The target is a GCN5 family acetyltransferase from Pseudarthrobacter.

Target sequence: MRPAGPADLEAIAAIEQSSGRGPLSPTAMAAAVADPDRHVVVATVDGAVIGWGKTHHWDHDDGPAPSGHYLGGVTVLPAWRRRGVGAALTEERLRWVWARAPQAWYVVNADNLVSIELHRRWNFTETARGPRFHTTTFTGGLGLLMCAAAPGTPSPQTIRGSTIRS

Starting minibinder: MSDEEFDRLLDELARILGVEDPEEFRRRFRAARRENPRSRRRALLRAIFETLAERGLAGVIEEYRRKGARLTRESLREAVERHSR

Structure prediction before any mutation:
Amino acid sequence: MRPAGPADLEAIAAIEQSSGRGPLSPTAMAAAVADPDRHVVVATVDGAVIGWGKTHHWDHDDGPAPSGHYLGGVTVLPAWRRRGVGAALTEERLRWVWARAPQAWYVVNADNLVSIELHRRWNFTETARGPRFHTTTFTGGLGLLMCAAAPGTPSPQTIRGSTIRS
Amino acid sequence: MSDEEFDRLLDELARILGVEDPEEFRRRFRAARRENPRSRRRALLRAIFETLAERGLAGVIEEYRRKGARLTRESLREAVERHSR
Repeated sequence: MRPAGPADLEAIAAIEQSSGRGPLSPTAMAAAVADPDRHVVVATVDGAVIGWGKTHHWDHDDGPAPSGHYLGGVTVLPAWRRRGVGAALTEERLRWVWARAPQAWYVVNADNLVSIELHRRWNFTETARGPRFHTTTFTGGLGLLMCAAAPGTPSPQTIRGSTIRS
Repeated sequence: MSDEEFDRLLDELARILGVEDPEEFRRRFRAARRENPRSRRRALLRAIFETLAERGLAGVIEEYRRKGARLTRESLREAVERHSR
């Protein structure tokens, strides 16, 4: 695992294309790799990029969607799937987020039960559901807003609940 | 900084970046601002880096990514000049 730079963007685009995903904006991705509030990471084998993932940061609340760090998508080349690469990309992004904030956020289509179950591994739990969170909408009109607190760190609710009652 | 001072800064940055239409840079900043309503600085950085990428100046982006250097008009102008040869 390592941070992505501008030189990785062609490989990232090729992974998205070979996975049947829509094209990425090259200029938006170039800005993302330089954004100090984002983590764009690549997984490599022998110098070849075989998977990647990103985070996004919202500096404001938008209805039920809080400001904070959100996991974006993870894409792994088909030949490298089910070998722990996706989990490693997610763990690296969570390590980065939790070094900066007590919570990580993630949005997912309510129908994507595989992704929902997979993310329970890092204690993601549903905090809201609705048709849109920040700029993300969902096929079928319903998504979940998921949250995971850093391991061993008191949650904001736990900290507030321990406030002196006197 | 006043809104008028900031607008002059946007026009100066467009000149430093070699943008042919200064209004195009302003539009890019406004688009970034809608996604970053509380951080004018983050929106500005996004607009600058998107413009650098569009102009084939990814080497400037890499300098700032690797070095963590503070982005100033002077440092940006110098970096653009180095990478435009």

Every structure and every binding outcome described here is a computational prediction, not a measurement.

## Mutant 1: S39Y+E62Y

We begin with S39Y+E62Y, which is predicted to weaken binding. In the starting design, our first parent, the binder's S39 sits in a loop and hydrogen bonds through its backbone to target D59. The binder's E62, on helix 4, rests against target P6.

With both tyrosines in place, the binder has no reliable modelled position on the target. A large ring could crowd either site, but we cannot tell which substitution is responsible. The parent stays.

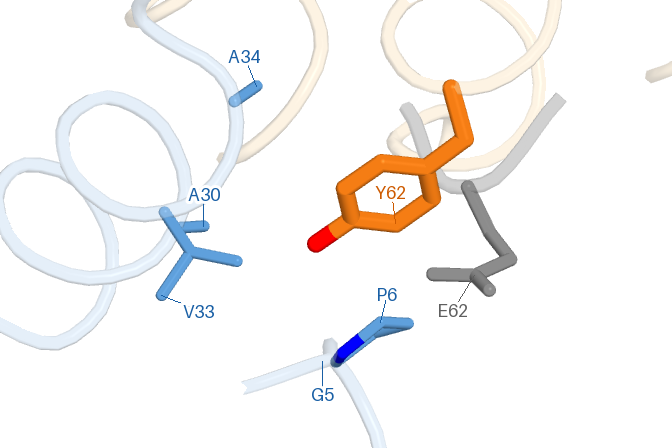
E62Y near target P6, V33 and A34, with the old side chain in gray, the new one in orange and the target's residues in blue. Throughout, dashed lines are the polar contacts of just the one model drawn; only those that persist from model to model count as bonds in the text.

## Mutant 2: R38M+E50L

For R38M+E50L, the prediction is weaker binding. The binder's R38 lies along target D59 and H60, and its backbone hydrogen bonds to D59. Over on helix 3, the binder's E50 meets target T27 and A28.

Both substitutions exchange a charged side chain for a hydrophobic one, and the mutant cannot be placed with confidence. Losing a positive charge beside an aspartate could matter, though this pair cannot establish that. We keep the parent.

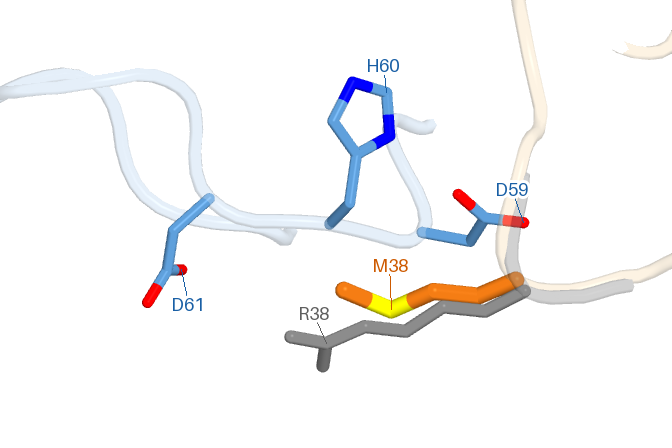
R38M laid onto the parent's pose, beside target D59, H60 and D61.

## Mutant 3: S39V

S39V, on its own, is predicted to weaken binding. The parent's hydrogen bond from this position to target D59 uses the backbone, so you might expect any side chain to do. Yet with valine, the binder's placement becomes uncertain.

Valine branches close to the backbone and has no hydroxyl. A reasonable inference is that the loop needs a small, polar residue beside the aspartate, which would also fit the tyrosine mutant. Serine stays.

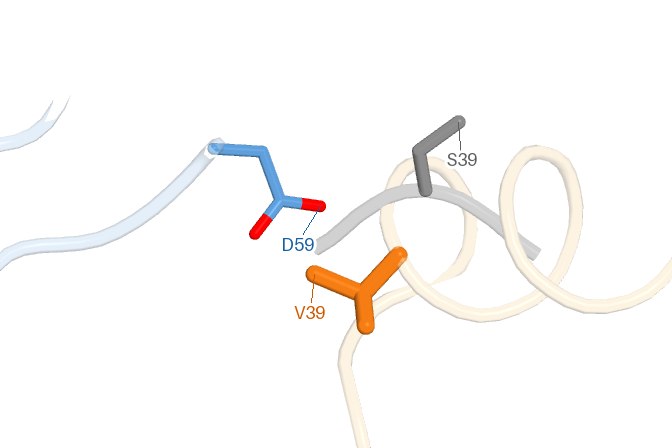
S39V laid onto the parent's pose, next to target D59.

## Mutant 4: R40P+F49A

Next comes R40P+F49A, and it is predicted to strengthen binding. Both positions are on the binder's helix 3. Position 40 has no consistent contact with the target as either arginine or proline. F49 lies against target A31 and A34, whereas the smaller A49 reaches only A31.

Around them, the interface adjusts. The binder's L45 now meets target P36, its A58 meets target P6, and its E50 trades target A28 for A31. Removing the ring may let the helices settle closer, and proline may steady the beginning of helix 3, but the two effects cannot be separated. This mutant becomes the parent.

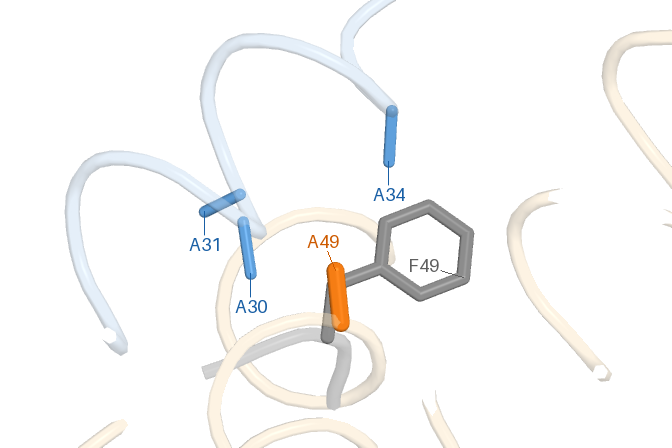
F49A facing target A30, A31 and A34.

## Mutant 5: E50L

With E50L alone, predicted binding weakens sharply. In the parent, the binder's E50 touches target T27 and A31. Leucine might seem a good match for those small neighbors, but the mutant has no dependable binding pose.

Both mutants carrying this leucine have now lost ground. Perhaps the site needs a flexible side chain with a polar tip that can face water, although the contacts do not show why. We hold on to E50.

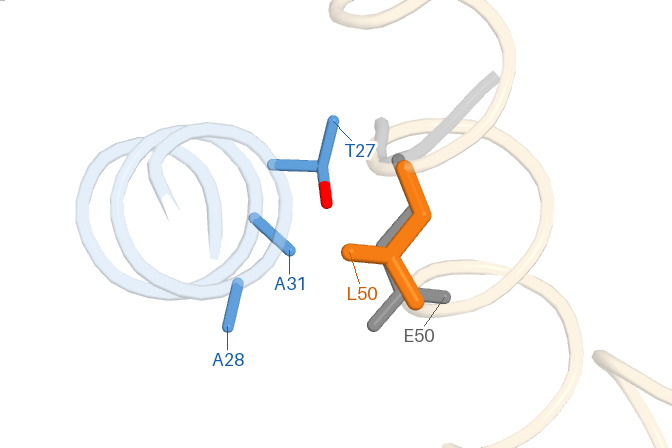
E50L beside target T27, A28 and A31.

## Mutant 6: A58L

A58L is predicted to strengthen binding by a wide margin. The binder's position 58, on helix 4, touches target P6 both before and after the substitution. Elsewhere, the binder's E50 slips away from target A31.

So the gain comes without a new partner. Proline offers a nonpolar ring, and leucine probably covers it more fully than alanine's methyl group can. We carry L58 forward in the new parent.

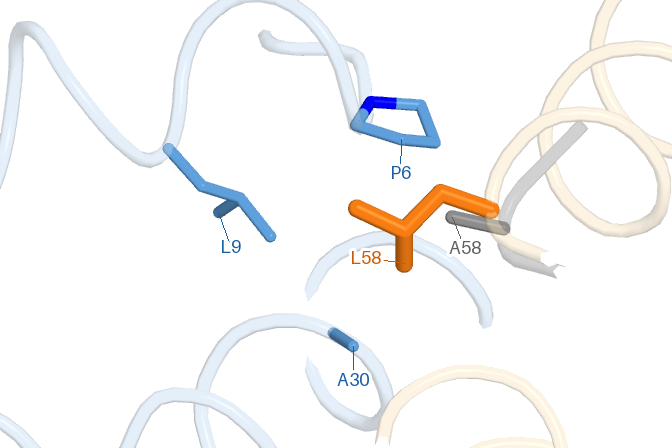
A58L with target P6, L9 and A30.

## Mutant 7: R33L

Stronger binding is the prediction for R33L. This position is on the binder's helix 2, and neither arginine nor leucine keeps up a contact with the target.

The differences appear elsewhere. The binder's N36 now lies against target D59 and hydrogen bonds to the backbone of target H57 and D59, while its I61 loses touch with target A34. The effect seems indirect, perhaps through how helix 2 positions the following loop. The mutant takes over as parent.

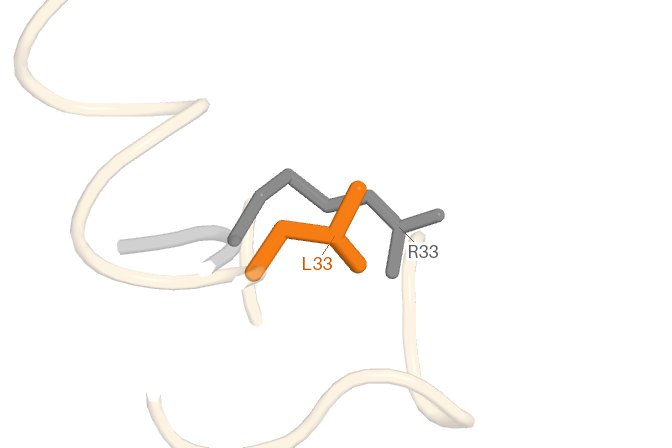
R33L, with no target residue close enough to be drawn.

## Mutant 8: R28T+R42Y

The pair R28T+R42Y is predicted to weaken binding severely. The binder's R28, on helix 2, only grazes target T27. Its R42, on helix 3, is much more involved: it forms salt bridges with target D35 and D37, and hydrogen bonds to both the side chain and the backbone of target H57.

Tyrosine cannot supply that positive charge, and no convincing pose emerges. Losing R42 is the likelier cause, though R28T may contribute. Neither substitution is kept.

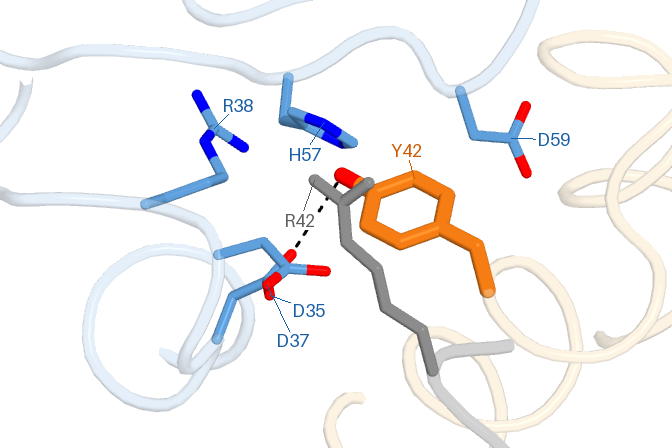
R42Y among target D35, D37, R38, H57 and D59.

## Mutant 9: E35D+R42S

Predicted binding falls steeply with E35D+R42S. The binder's E35, on helix 2, just brushes target W58 and H60, and aspartate keeps its charge on a shorter arm. Serine at binder position 42 has neither the charge nor the reach to bridge target D35 and D37.

Again the binder's position is unresolved. Two very different replacements for R42 accompany the same result, which points to the arginine, although neither is tested alone. The parent is unchanged.

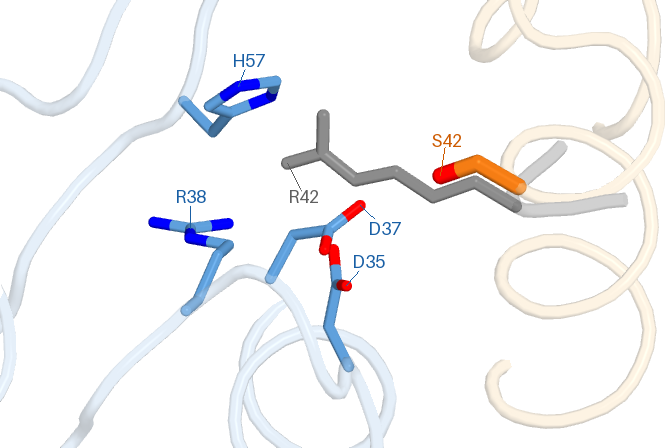
R42S near target D35, D37, R38 and H57.

## Mutant 10: E35L

E35L leaves predicted binding essentially unchanged. Where the binder's glutamate skims target W58 and H60, leucine makes a proper contact with W58, a natural partner for a hydrophobic side chain.

Meanwhile, the binder's R46 comes close to target R38, putting like charges together. That repulsion might offset the gain, or this edge of the interface may simply matter little. We stay with the parent.

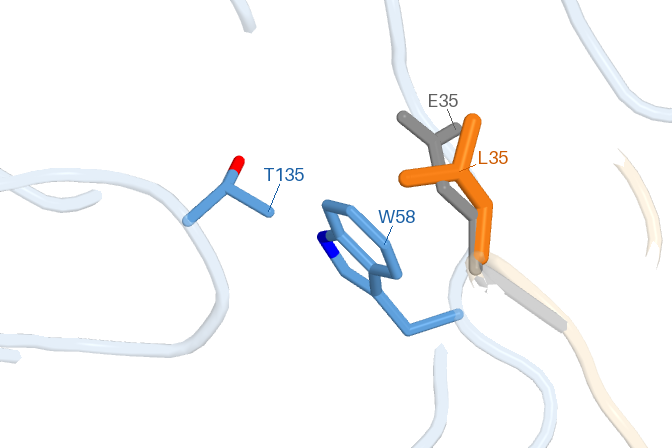
E35L alongside target W58 and T135.

## Mutant 11: E35Y+L58Y

E35Y+L58Y is predicted to weaken binding. The binder's Y35 leans on target W58, which glutamate only brushes, and the binder's Y58 takes over leucine's contact with target P6. The binder's R46 and R65 also pick up target A31 and V33, respectively, but its R42 fits less closely against target D35.

Since position 35 tolerates leucine, suspicion falls on the ring at binder position 58, though either tyrosine could be responsible. We leave both behind.

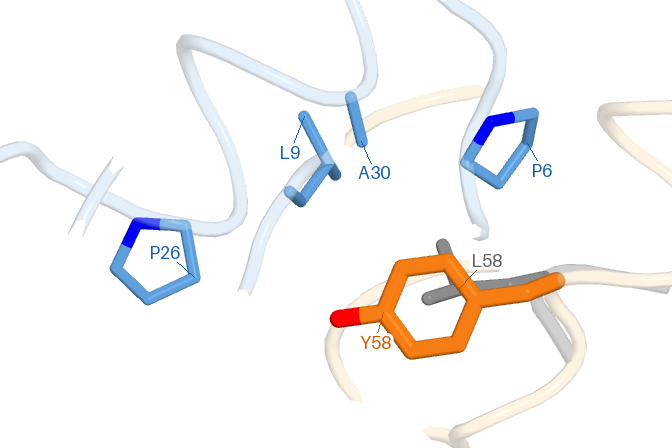
L58Y near target P6, L9, P26 and A30.

## Mutant 12: A53V

For A53V, we see a large predicted weakening of binding. The binder's A53, on helix 3, sits against target T27, and valine extends that contact to target P26. The binder's E35 gains target W58 and its R46 gains target A31, while its R42 loses close packing with target D35.

Valine adds little volume, but its branched shape is awkward in a helix and may wedge apart closely fitting surfaces. Alanine remains.

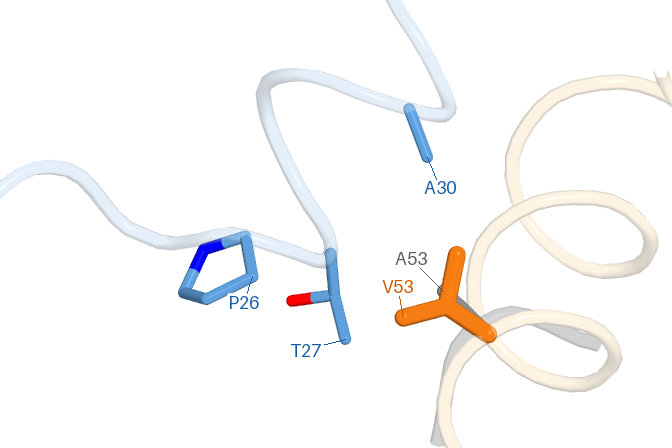
A53V facing target P26, T27 and A30.

## Mutant 13: A49V

A49V makes no appreciable difference to predicted binding. The binder's alanine touches target A31, and valine spreads to A30 and A34 as well. Contacts also appear between binder E35 and target W58, and between binder R46 and target A31.

Unlike position 53, this site apparently has room for valine, although the extra contact brings no evident benefit. The parent keeps A49.

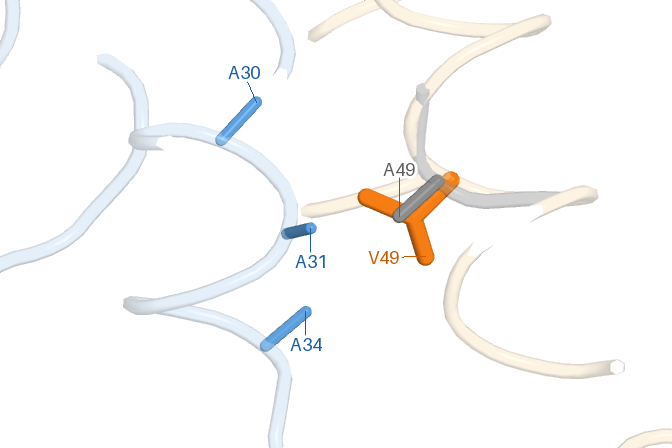
A49V over target A30, A31 and A34.

## Mutant 14: I61F

I61F is predicted to weaken binding greatly. On helix 4, the binder's I61 rests on target P6. Phenylalanine keeps that contact and reaches target A30 and A34, while the binder's R46 gains target A31.

Those added contacts do not explain the loss. One possibility is that a rigid ring fits this shallow surface poorly and disturbs the binder's helix packing. We retain isoleucine.

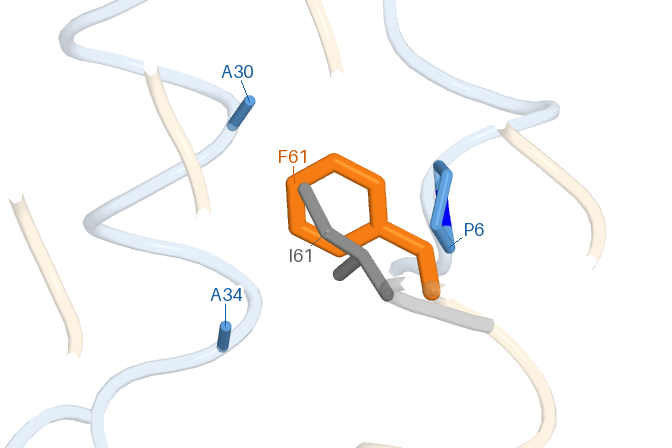
I61F with target P6, A30 and A34.

## Mutant 15: L58W

With L58W, the prediction is for weaker binding. The binder's tryptophan still meets target P6, as leucine does, and extends to target L9 and A30. Binder E35 gains target W58 and binder R46 gains target A31, but the binder's R42 sits less snugly against target D35 and H57.

The tyrosine mutant shows a similar loosening at R42. Bulk at binder position 58 may therefore shift the binder enough to disturb its polar contacts, with leucine filling the space that alanine leaves and the aromatics overfilling it. The parent stands.

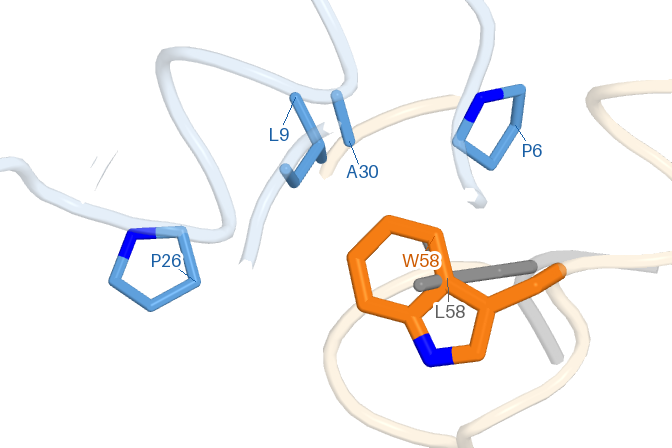
L58W against target P6, L9, P26 and A30.

## What this target wants

The best design is mutant 7, which carries R33L+R40P+F49A+A58L. It is predicted to bind far more strongly than the starting design, with a confidently modelled interface.

Its sequence: MSDEEFDRLLDELARILGVEDPEEFRRRFRAALRENPRSPRRALLRAIAETLAERGLLGVIEEYRRKGARLTRESLREAVERHSR

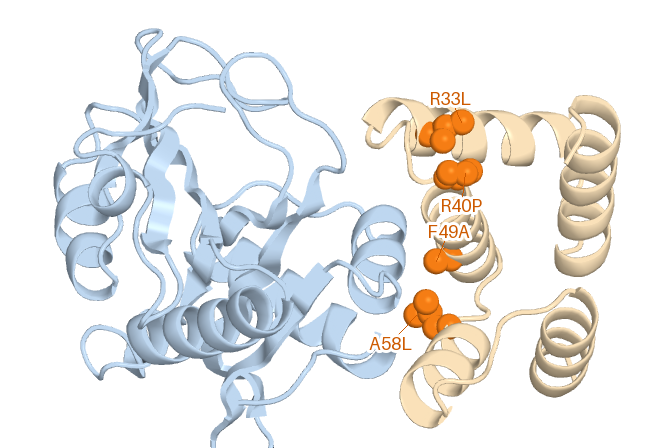
The final complex, with the target in pale blue, the binder in pale orange and the side chains that differ from the start as orange spheres.

The predictions favor a binder that joins a polar anchor to a closely fitted, largely nonpolar surface. For the anchor, they favor arginine at binder position 42, engaging target D35, D37 and H57. Beside it, the binder's loop from N36 to S39 holds target H57, D59 and H60, with a small, polar serine preferred at 39. L33 appears to help from outside the interface.

On helix 3, the binder's L45 meets target P36. The predictions favor alanine at 53 and glutamate over leucine at 50, both against target T27, and accept alanine or valine at 49, over target A31. On helix 4, the binder's L58, I61 and E62 gather around target P6, with medium-sized aliphatic side chains favored at 58 and 61.

They argue against removing the R42 charge, putting valine at binder position 39 or 53, and placing aromatic rings at 58 or 61. On this target, touching more residues is no guarantee of stronger predicted binding: each side chain has to suit the space it occupies.